The target is dynein axonemal light chain 1 from Hexamitidae.

Target sequence: MSKATSCKDAIKAWAAKTGQKPEEAEVIKLFYQFPPIERMDASLSTLKGCVHLSLSSNNIDRIAGLNSLPNLKILSLGRNLIKRIEGLDGVKDTLEQLWISYNMIEKLAPLISLKRLRCLFIGNNLIASFGEVERLAELPDLQELVLIGNPLHQQHASTGNWRREVVRRLPGLKKLDGLPVTDDDRE

Starting minibinder: MMTKKEYKEKIKKYLKSNNFNGLIKIVERFVESHGELEFDFDQVDGMNEEQLHELFQKIKDEIEE

A model of the two together, with the target as the first chain:
Amino acid sequence: MSKATSCKDAIKAWAAKTGQKPEEAEVIKLFYQFPPIERMDASLSTLKGCVHLSLSSNNIDRIAGLNSLPNLKILSLGRNLIKRIEGLDGVKDTLEQLWISYNMIEKLAPLISLKRLRCLFIGNNLIASFGEVERLAELPDLQELVLIGNPLHQQHASTGNWRREVVRRLPGLKKLDGLPVTDDDRE
Amino acid sequence: MMTKKEYKEKIKKYLKSNNFNGLIKIVERFVESHGELEFDFDQVDGMNEEQLHELFQKIKDEIEE
Repeated sequence: MSKATSCKDAIKAWAAKTGQKPEEAEVIKLFYQFPPIERMDASLSTLKGCVHLSLSSNNIDRIAGLNSLPNLKILSLGRNLIKRIEGLDGVKDTLEQLWISYNMIEKLAPLISLKRLRCLFIGNNLIASFGEVERLAELPDLQELVLIGNPLHQQHASTGNWRREVVRRLPGLKKLDGLPVTDDDRE
Repeated sequence: MMTKKEYKEKIKKYLKSNNFNGLIKIVERFVESHGELEFDFDQVDGMNEEQLHELFQKIKDEIEE
């Protein structure tokens, strides 16, 4: 019988494997569950001490269950089935890094409420216009961005202007696609 | 359950085909099943292809059969 692993059972298995108390642990990695996790739920809010939560490499299609994570700074959701950024209001005052590459995201407007976001890894999604990238200019602390593997990047691969086009719209950026922003990128 | 040799063979194959999504998943499985590999996988989503190649080649070489 192939049923999705619940967040509660993943946390219980993690605690048994590591010998740590989930409510006190700062780093909790629930990646690559068998069977994959399909639903985020309120059991994640028991992780009160968590600074870094990973749910990567599962079958999650909706961000949820993050209402009471007062210390969360890093959220990894890479390699899931997520189409929309949502469900992050409960962590918007603390979240500094969102790693959400290899999903199906098209729209970045929901990110503008994450005022502490410094690092966004969103490669290999479905971002197709600089209009979406421009919305990130409203994030005052954004310094690191990964956009490679999106249709927008693929459309500009042959022009030689990709980095300049991104940096022009996001002048505060320090690192793009794994490489430091340089003076050449600012021209 | 896959052996260390089988993991190395899969990593080698995925590196040849540039299957980085598969590489990330298979190495996450290796870390989950074998524990104490000391690599910081938190940054893989922030790496370009050259960085990913170097990382996974190093990981493959460090797996002792």

All structures and outcomes here are computed predictions of the binding interface, not measurements.

The first candidate makes the substitution F41P in the binder's third helix, and it is favored by the calculation. F41 has no lasting contact with the target, whereas proline rests against target F31 and makes a backbone hydrogen bond to target R79. Its neighbors join in: binder D40 reaches F31, and binder D42 forms a salt bridge with R79. Proline's restricted backbone may position this whole stretch. The F41P design becomes the reference, on which later candidates are built until one outscores it.

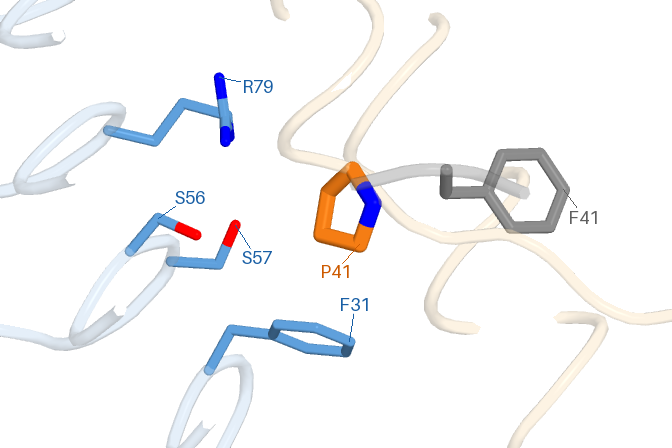
F41P near target F31, S56, S57 and R79, with the old binder overlaid on the new pose, the old side chain gray, the new one orange and target residues blue. Dashes in these pictures mark polar contacts in a single prediction; the text follows the consensus of the predictions, so the two can differ.

I24W, in the second helix, scores below the reference. Tryptophan lies against target R79 and Y102 just as isoleucine does, while target Y32 trades its contact with binder E32 for one with binder P41. The large ring finds no new partner, so it may simply be more bulk than the site can use.

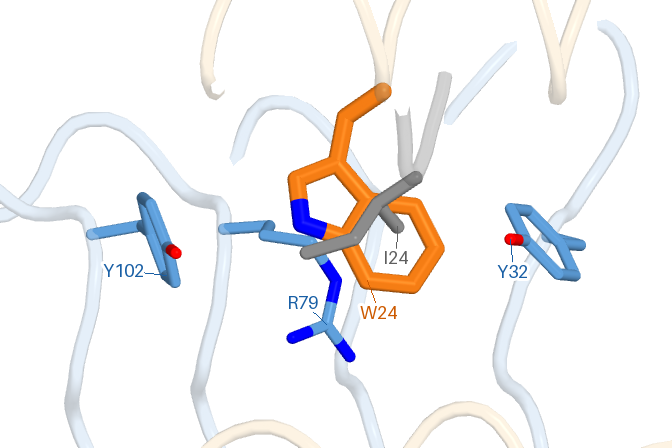
I24W beside target Y32, R79 and Y102.

Pairing N48K, in a loop, with Q51N, in the fourth helix, brings a large predicted loss. Binder N48 only grazes target I148, D177, G178 and L179, and lysine settles against L179. Position 51 gives up a faint contact with target G178, and binder R29 gains a backbone hydrogen bond to target Y32. These modest changes do not explain so steep a drop.

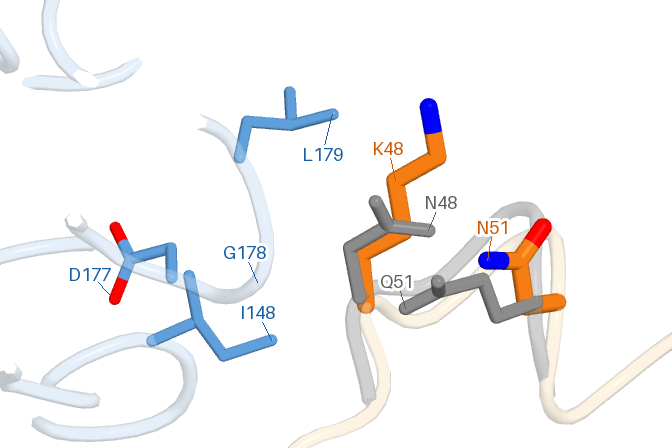
N48K and Q51N with target I148, D177, G178 and L179.

V44P, in the third helix, is strongly disfavored. The valine merely brushes target R79, yet with proline the model cannot place the binder reliably. Proline lacks the amide hydrogen that helical bonding needs, so what is tolerated at position 41 may distort the helix a turn farther along.

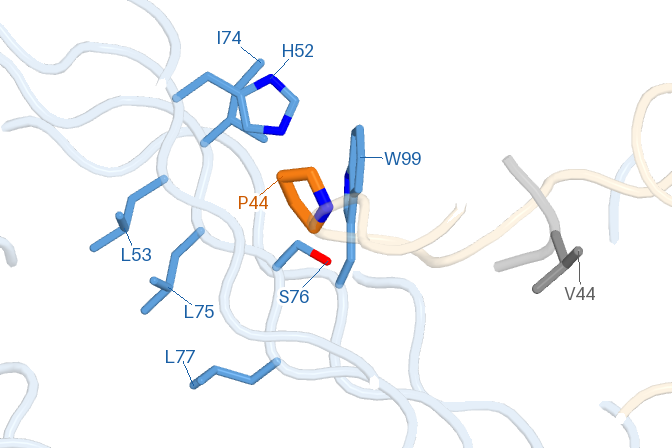
V44P overlaid on the reference pose, near target S76, L77 and W99.

The candidate carrying F20I and D42W scores far below the reference. Binder F20, in the second helix, has only a glancing contact with target Y102. Binder D42 is much more involved, hydrogen bonding to target S54, S56 and S76, pairing with R79 and leaning on W99. The variant has no dependable pose. Replacing that compact carboxylate with a bulky ring is the likelier cause, though neither substitution is tested alone.

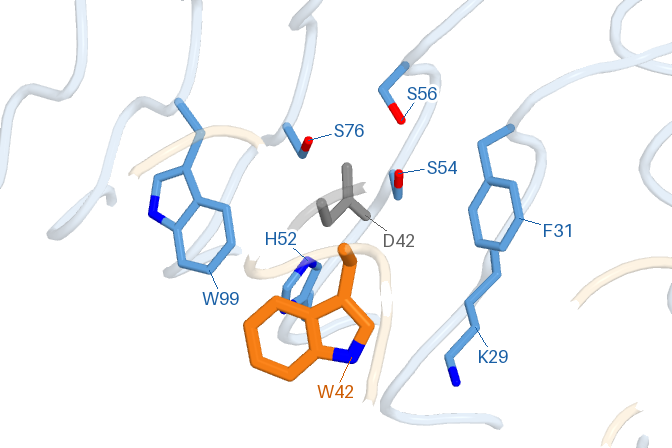
D42W among target S54, S56, S76 and W99.

With N21V and N48I, the design is less likely to bind, by the model. Valine preserves the second helix's contact with target Y102, and isoleucine meets target D177 in place of asparagine's loose contacts in that area. Both exchange an amide for a hydrocarbon, which may suit these partly polar surroundings poorly.

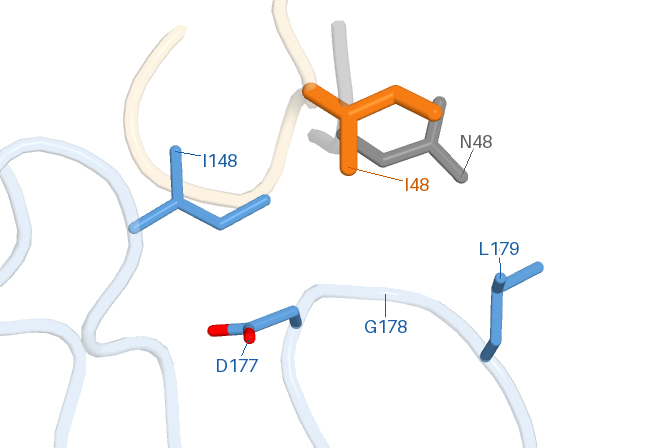
N48I near target I148, D177, G178 and L179.

P41Y is predicted to diminish binding sharply. Tyrosine keeps the contact with target F31 and the backbone hydrogen bond to R79, and even reaches target Y32. But binder D40 leaves F31 and binder D42 loses its salt bridge to R79, the very interactions that arrived with proline. This supports the idea that P41 matters for how it arranges its neighbors.

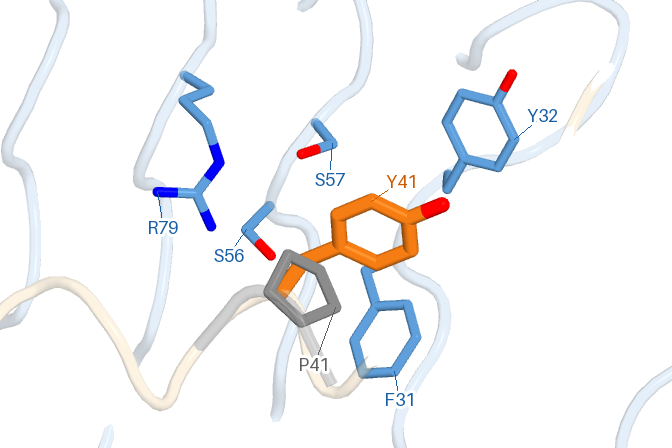
P41Y with target F31, Y32, S56, S57 and R79.

Q51Y on its own gives a large predicted loss. The glutamine just skims target G178, and with tyrosine the binder's placement becomes uncertain. So slight an original contact offers little explanation.

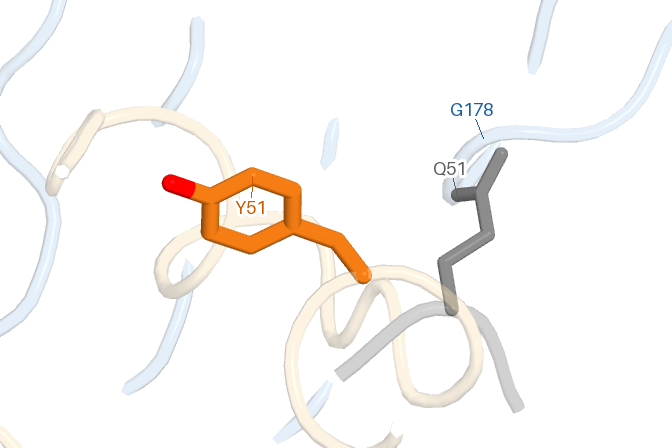
Q51Y overlaid on the reference pose beside target G178.

The calculation heavily disfavors D45P, in the third helix. The aspartate forms a salt bridge with target R79 and sits against W99 and F121, while the proline variant yields no trustworthy complex. As at position 44, proline may disrupt the helix, and here it also removes a well-engaged side chain.

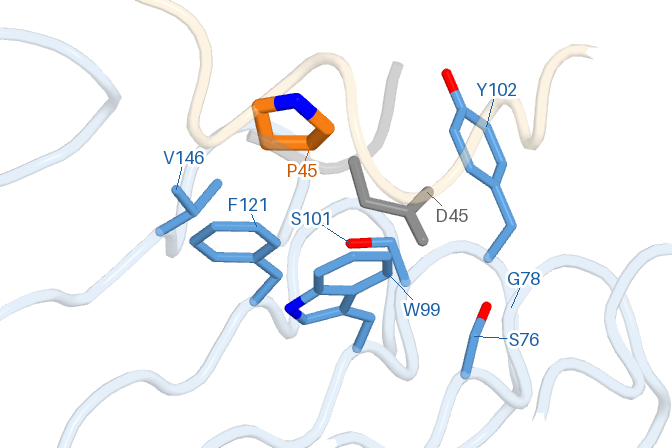
D45P facing target W99, S101, Y102 and F121.

Together, E32Y and Q51F score about level with the reference and are not kept. In the second helix, binder position 32 shifts its contact from target Y32 to F34, while phenylalanine at 51 finds no stable partner. The substitutions could be neutral or could offset each other. Either way, an aromatic ring at 51 is not always costly, so bulk alone is a doubtful explanation for Q51Y.

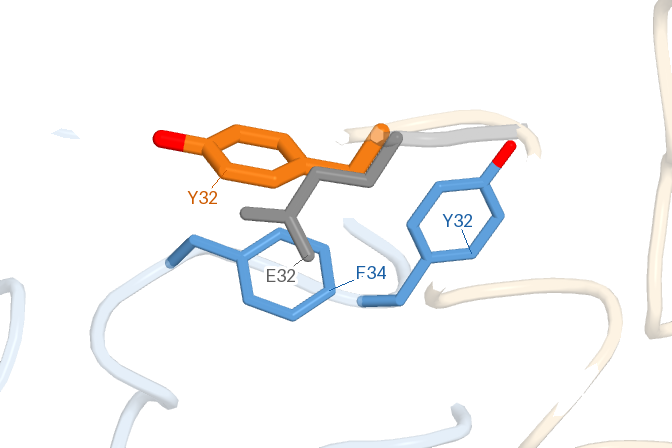
Binder E32Y beside target Y32 and F34.

Combining I24E with F39Y produces a predicted loss. Glutamate gains a salt bridge to target R79 but surrenders isoleucine's packing against R79 and Y102. Binder position 39, in a loop, stays at the fringe of target F31 with either ring. Nonpolar contact may be worth more at 24 than another charge aimed at an arginine already paired with binder D42 and D45.

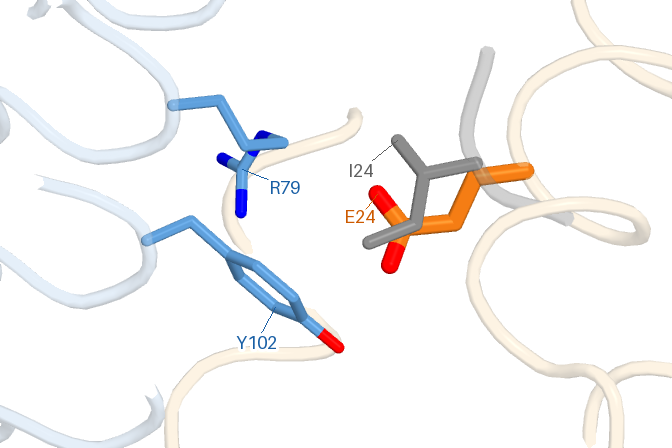
I24E next to target R79 and Y102.

V44E with N48Y makes binding much less likely, by the model. Both original residues touch the target only lightly, V44 at R79 and N48 around G178, and the variant cannot be positioned with confidence. Larger side chains may fit badly here, but the contacts do not show which substitution is responsible.

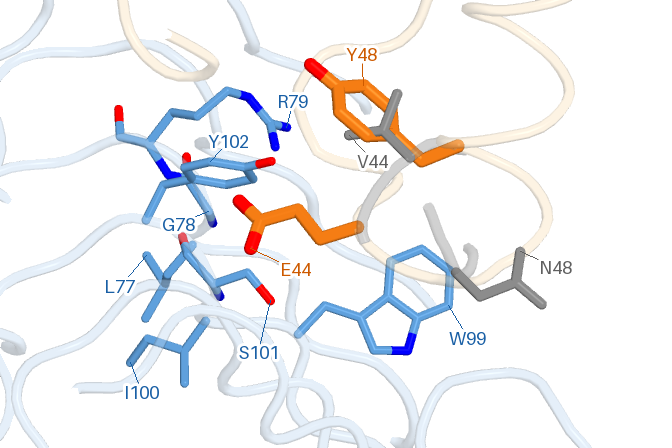
V44E and N48Y overlaid on the reference pose, with target G78, R79, W99 and Y102.

Next come E28M and D45F, which together are predicted to boost binding. In the second helix, methionine gives up glutamate's hydrogen bond to target S57 and lies across target F31 as well as Y32. Phenylalanine at 45 sacrifices a salt bridge but spreads over target S56, G78, R79, W99, S101, Y102 and F121. Target R79 also loses its bonds to binder P41 and D42, while gaining a hydrogen bond with binder N21. Covering these aromatic-rich surfaces with nonpolar side chains appears to outweigh the lost polar interactions. Both substitutions pass into the new reference.

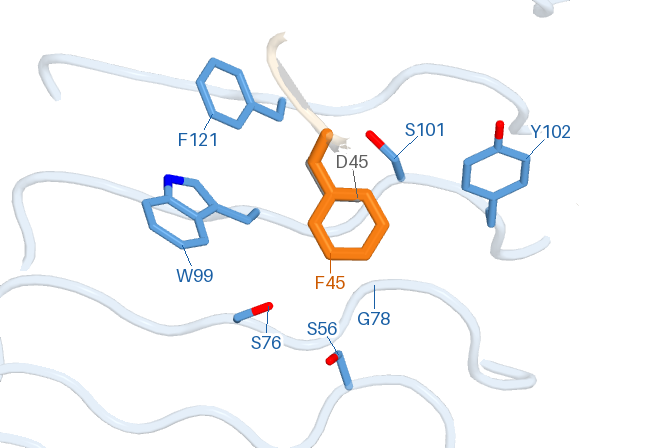
D45F among target S56, G78, W99, S101, Y102 and F121.

I24V plus E62Q scores above that reference, and both are carried forward. The smaller valine still rests on target R79, and position 62, in the fourth helix, has no persistent target contact before or after. Binder P41 recovers its backbone hydrogen bond to R79 and binder N48 meets target L179, although F45 slips away from target Y102. Trimming position 24 may let the binder settle differently, but an indirect effect of E62Q cannot be excluded.

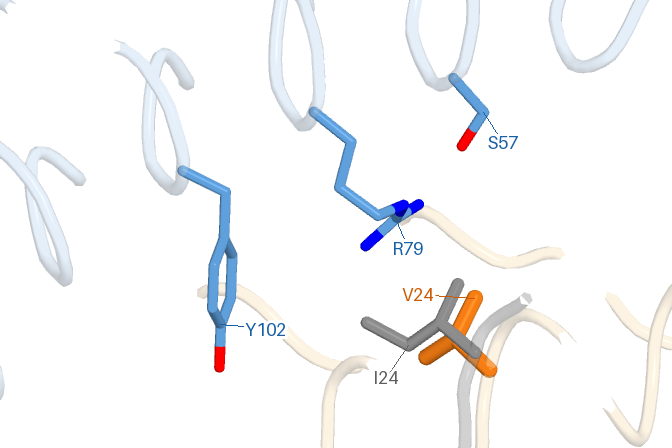
I24V near target S57, R79 and Y102.

N21D, accompanied by the reversal V24I, is disfavored by the calculation. Aspartate forms a salt bridge with target R79 in place of asparagine's packing on R79 and Y102, and isoleucine keeps touching R79. Binder F45 regains Y102, but binder K25 now brings its positive charge near the arginine. Binder P41 and N48 also lose their hydrogen bonds to target R79 and G178, respectively. Again, a new salt bridge seems not to repay the accompanying disruption.

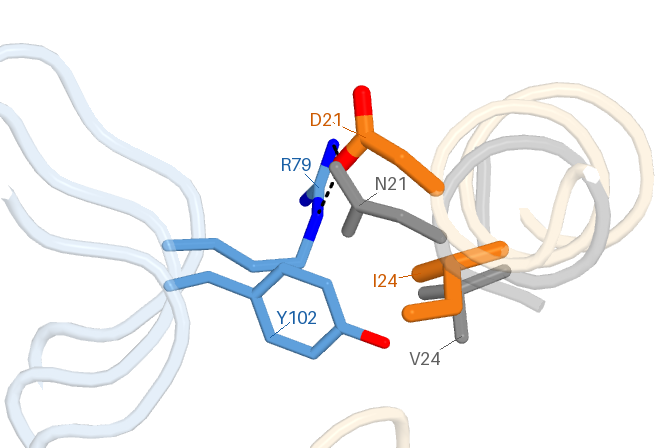
N21D and V24I with target R79 and Y102.

A candidate with R29K and F45D shows a predicted loss. Binder position 29, in the second helix, hardly reaches target Y32 with either side chain. Aspartate at 45 restores the salt bridge to target R79 and still touches W99, S101 and F121, but no longer covers S56 and G78. Binder N48 also detaches from target G178 and L179. The contacts point to the missing phenyl ring as the probable cause.

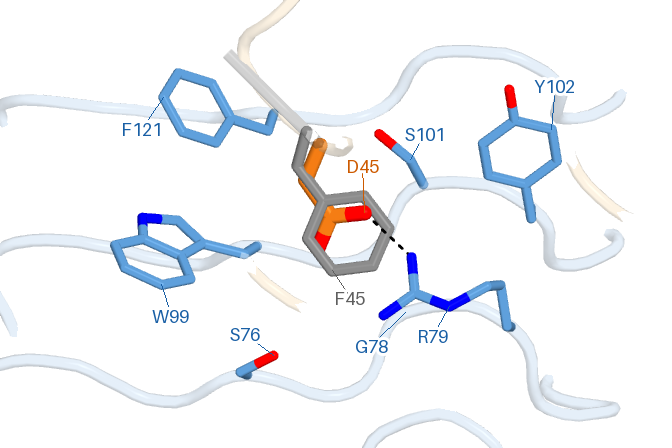
F45D with target G78, R79, W99, S101 and F121.

Making the reversals M28E and F45D together drops the score far below the reference. Glutamate recovers its hydrogen bond to target S57 but leaves F31, while aspartate retains just target W99, F121 and a salt bridge to R79. The loss is larger than when F45D is paired with R29K, which suggests that M28 makes a contribution of its own.

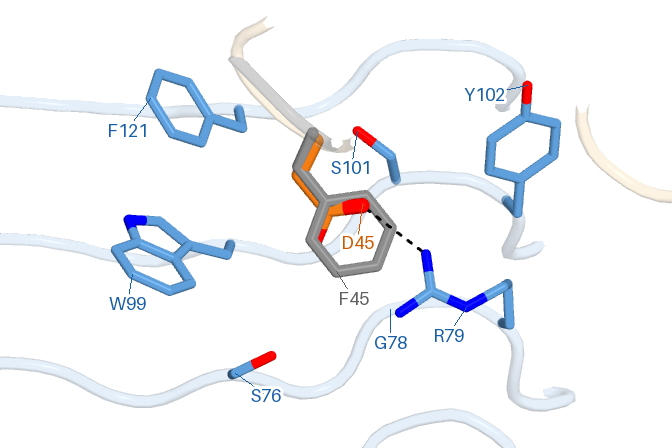
F45D beside target R79, W99, Y102 and F121.

E32V with F45E is expected to diminish binding. Valine firms up a marginal contact with target Y32, and binder D40 gains a contact with target K29. Glutamate at 45 pairs with target R79, hydrogen bonds to S101 and touches W99 and F121, yet loses S56 and G78. Although the substitution is not isolated, the longer acid also appears to be an inadequate replacement for phenylalanine.

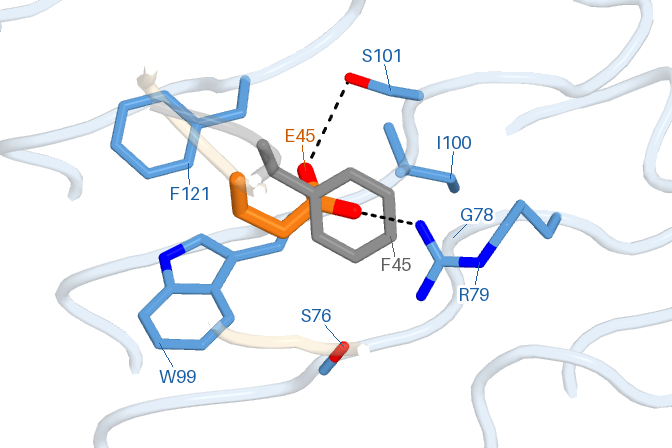
F45E among target G78, R79, W99, S101 and F121.

The best design overall carries I24V, E28M, F41P, D45F and E62Q. It scores far above the starting binder, and its interface is predicted with confidence.

Final sequence: MMTKKEYKEKIKKYLKSNNFNGLVKIVMRFVESHGELEFDPDQVFGMNEEQLHELFQKIKDQIEE

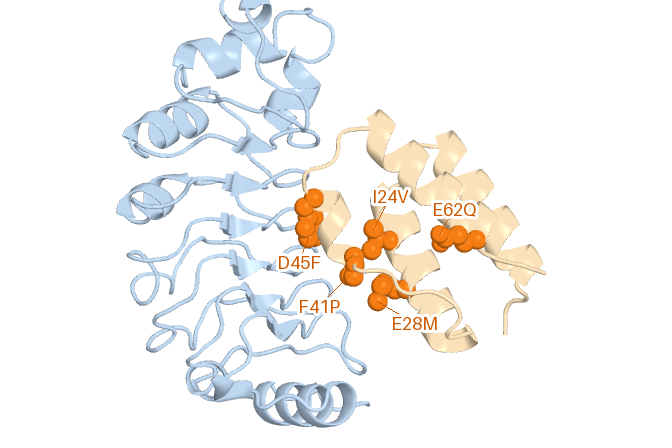
The final complex, with the target pale blue, the binder pale orange and side chains that differ from the start as orange spheres.

For this target, the predictions favor nonpolar side chains over its aromatic surfaces: phenylalanine at binder position 45 against target W99, F121 and their neighbors, and methionine at 28 across target F31 and Y32. Around target R79, they favor a small hydrophobic residue at 24, a neutral asparagine at 21, and proline at 41, which touches F31 and bonds to the arginine through its backbone. Of the retained substitutions, only F41P is shown to help on its own.

Compact polar residues complete the modelled interface. Binder D42 hydrogen bonds to target S54, S56 and S76, binder D40 pairs with target K29, and binder N48 bonds to the backbone of target G178. The calculations argue against proline at 44 or 45, tryptophan at 24, and tyrosine at 41 or 51, and the paired candidates counsel caution about replacing D42 or N48. They also repeatedly disfavor candidates that give up packing at 21, 24 or 45 for a salt bridge to target R79.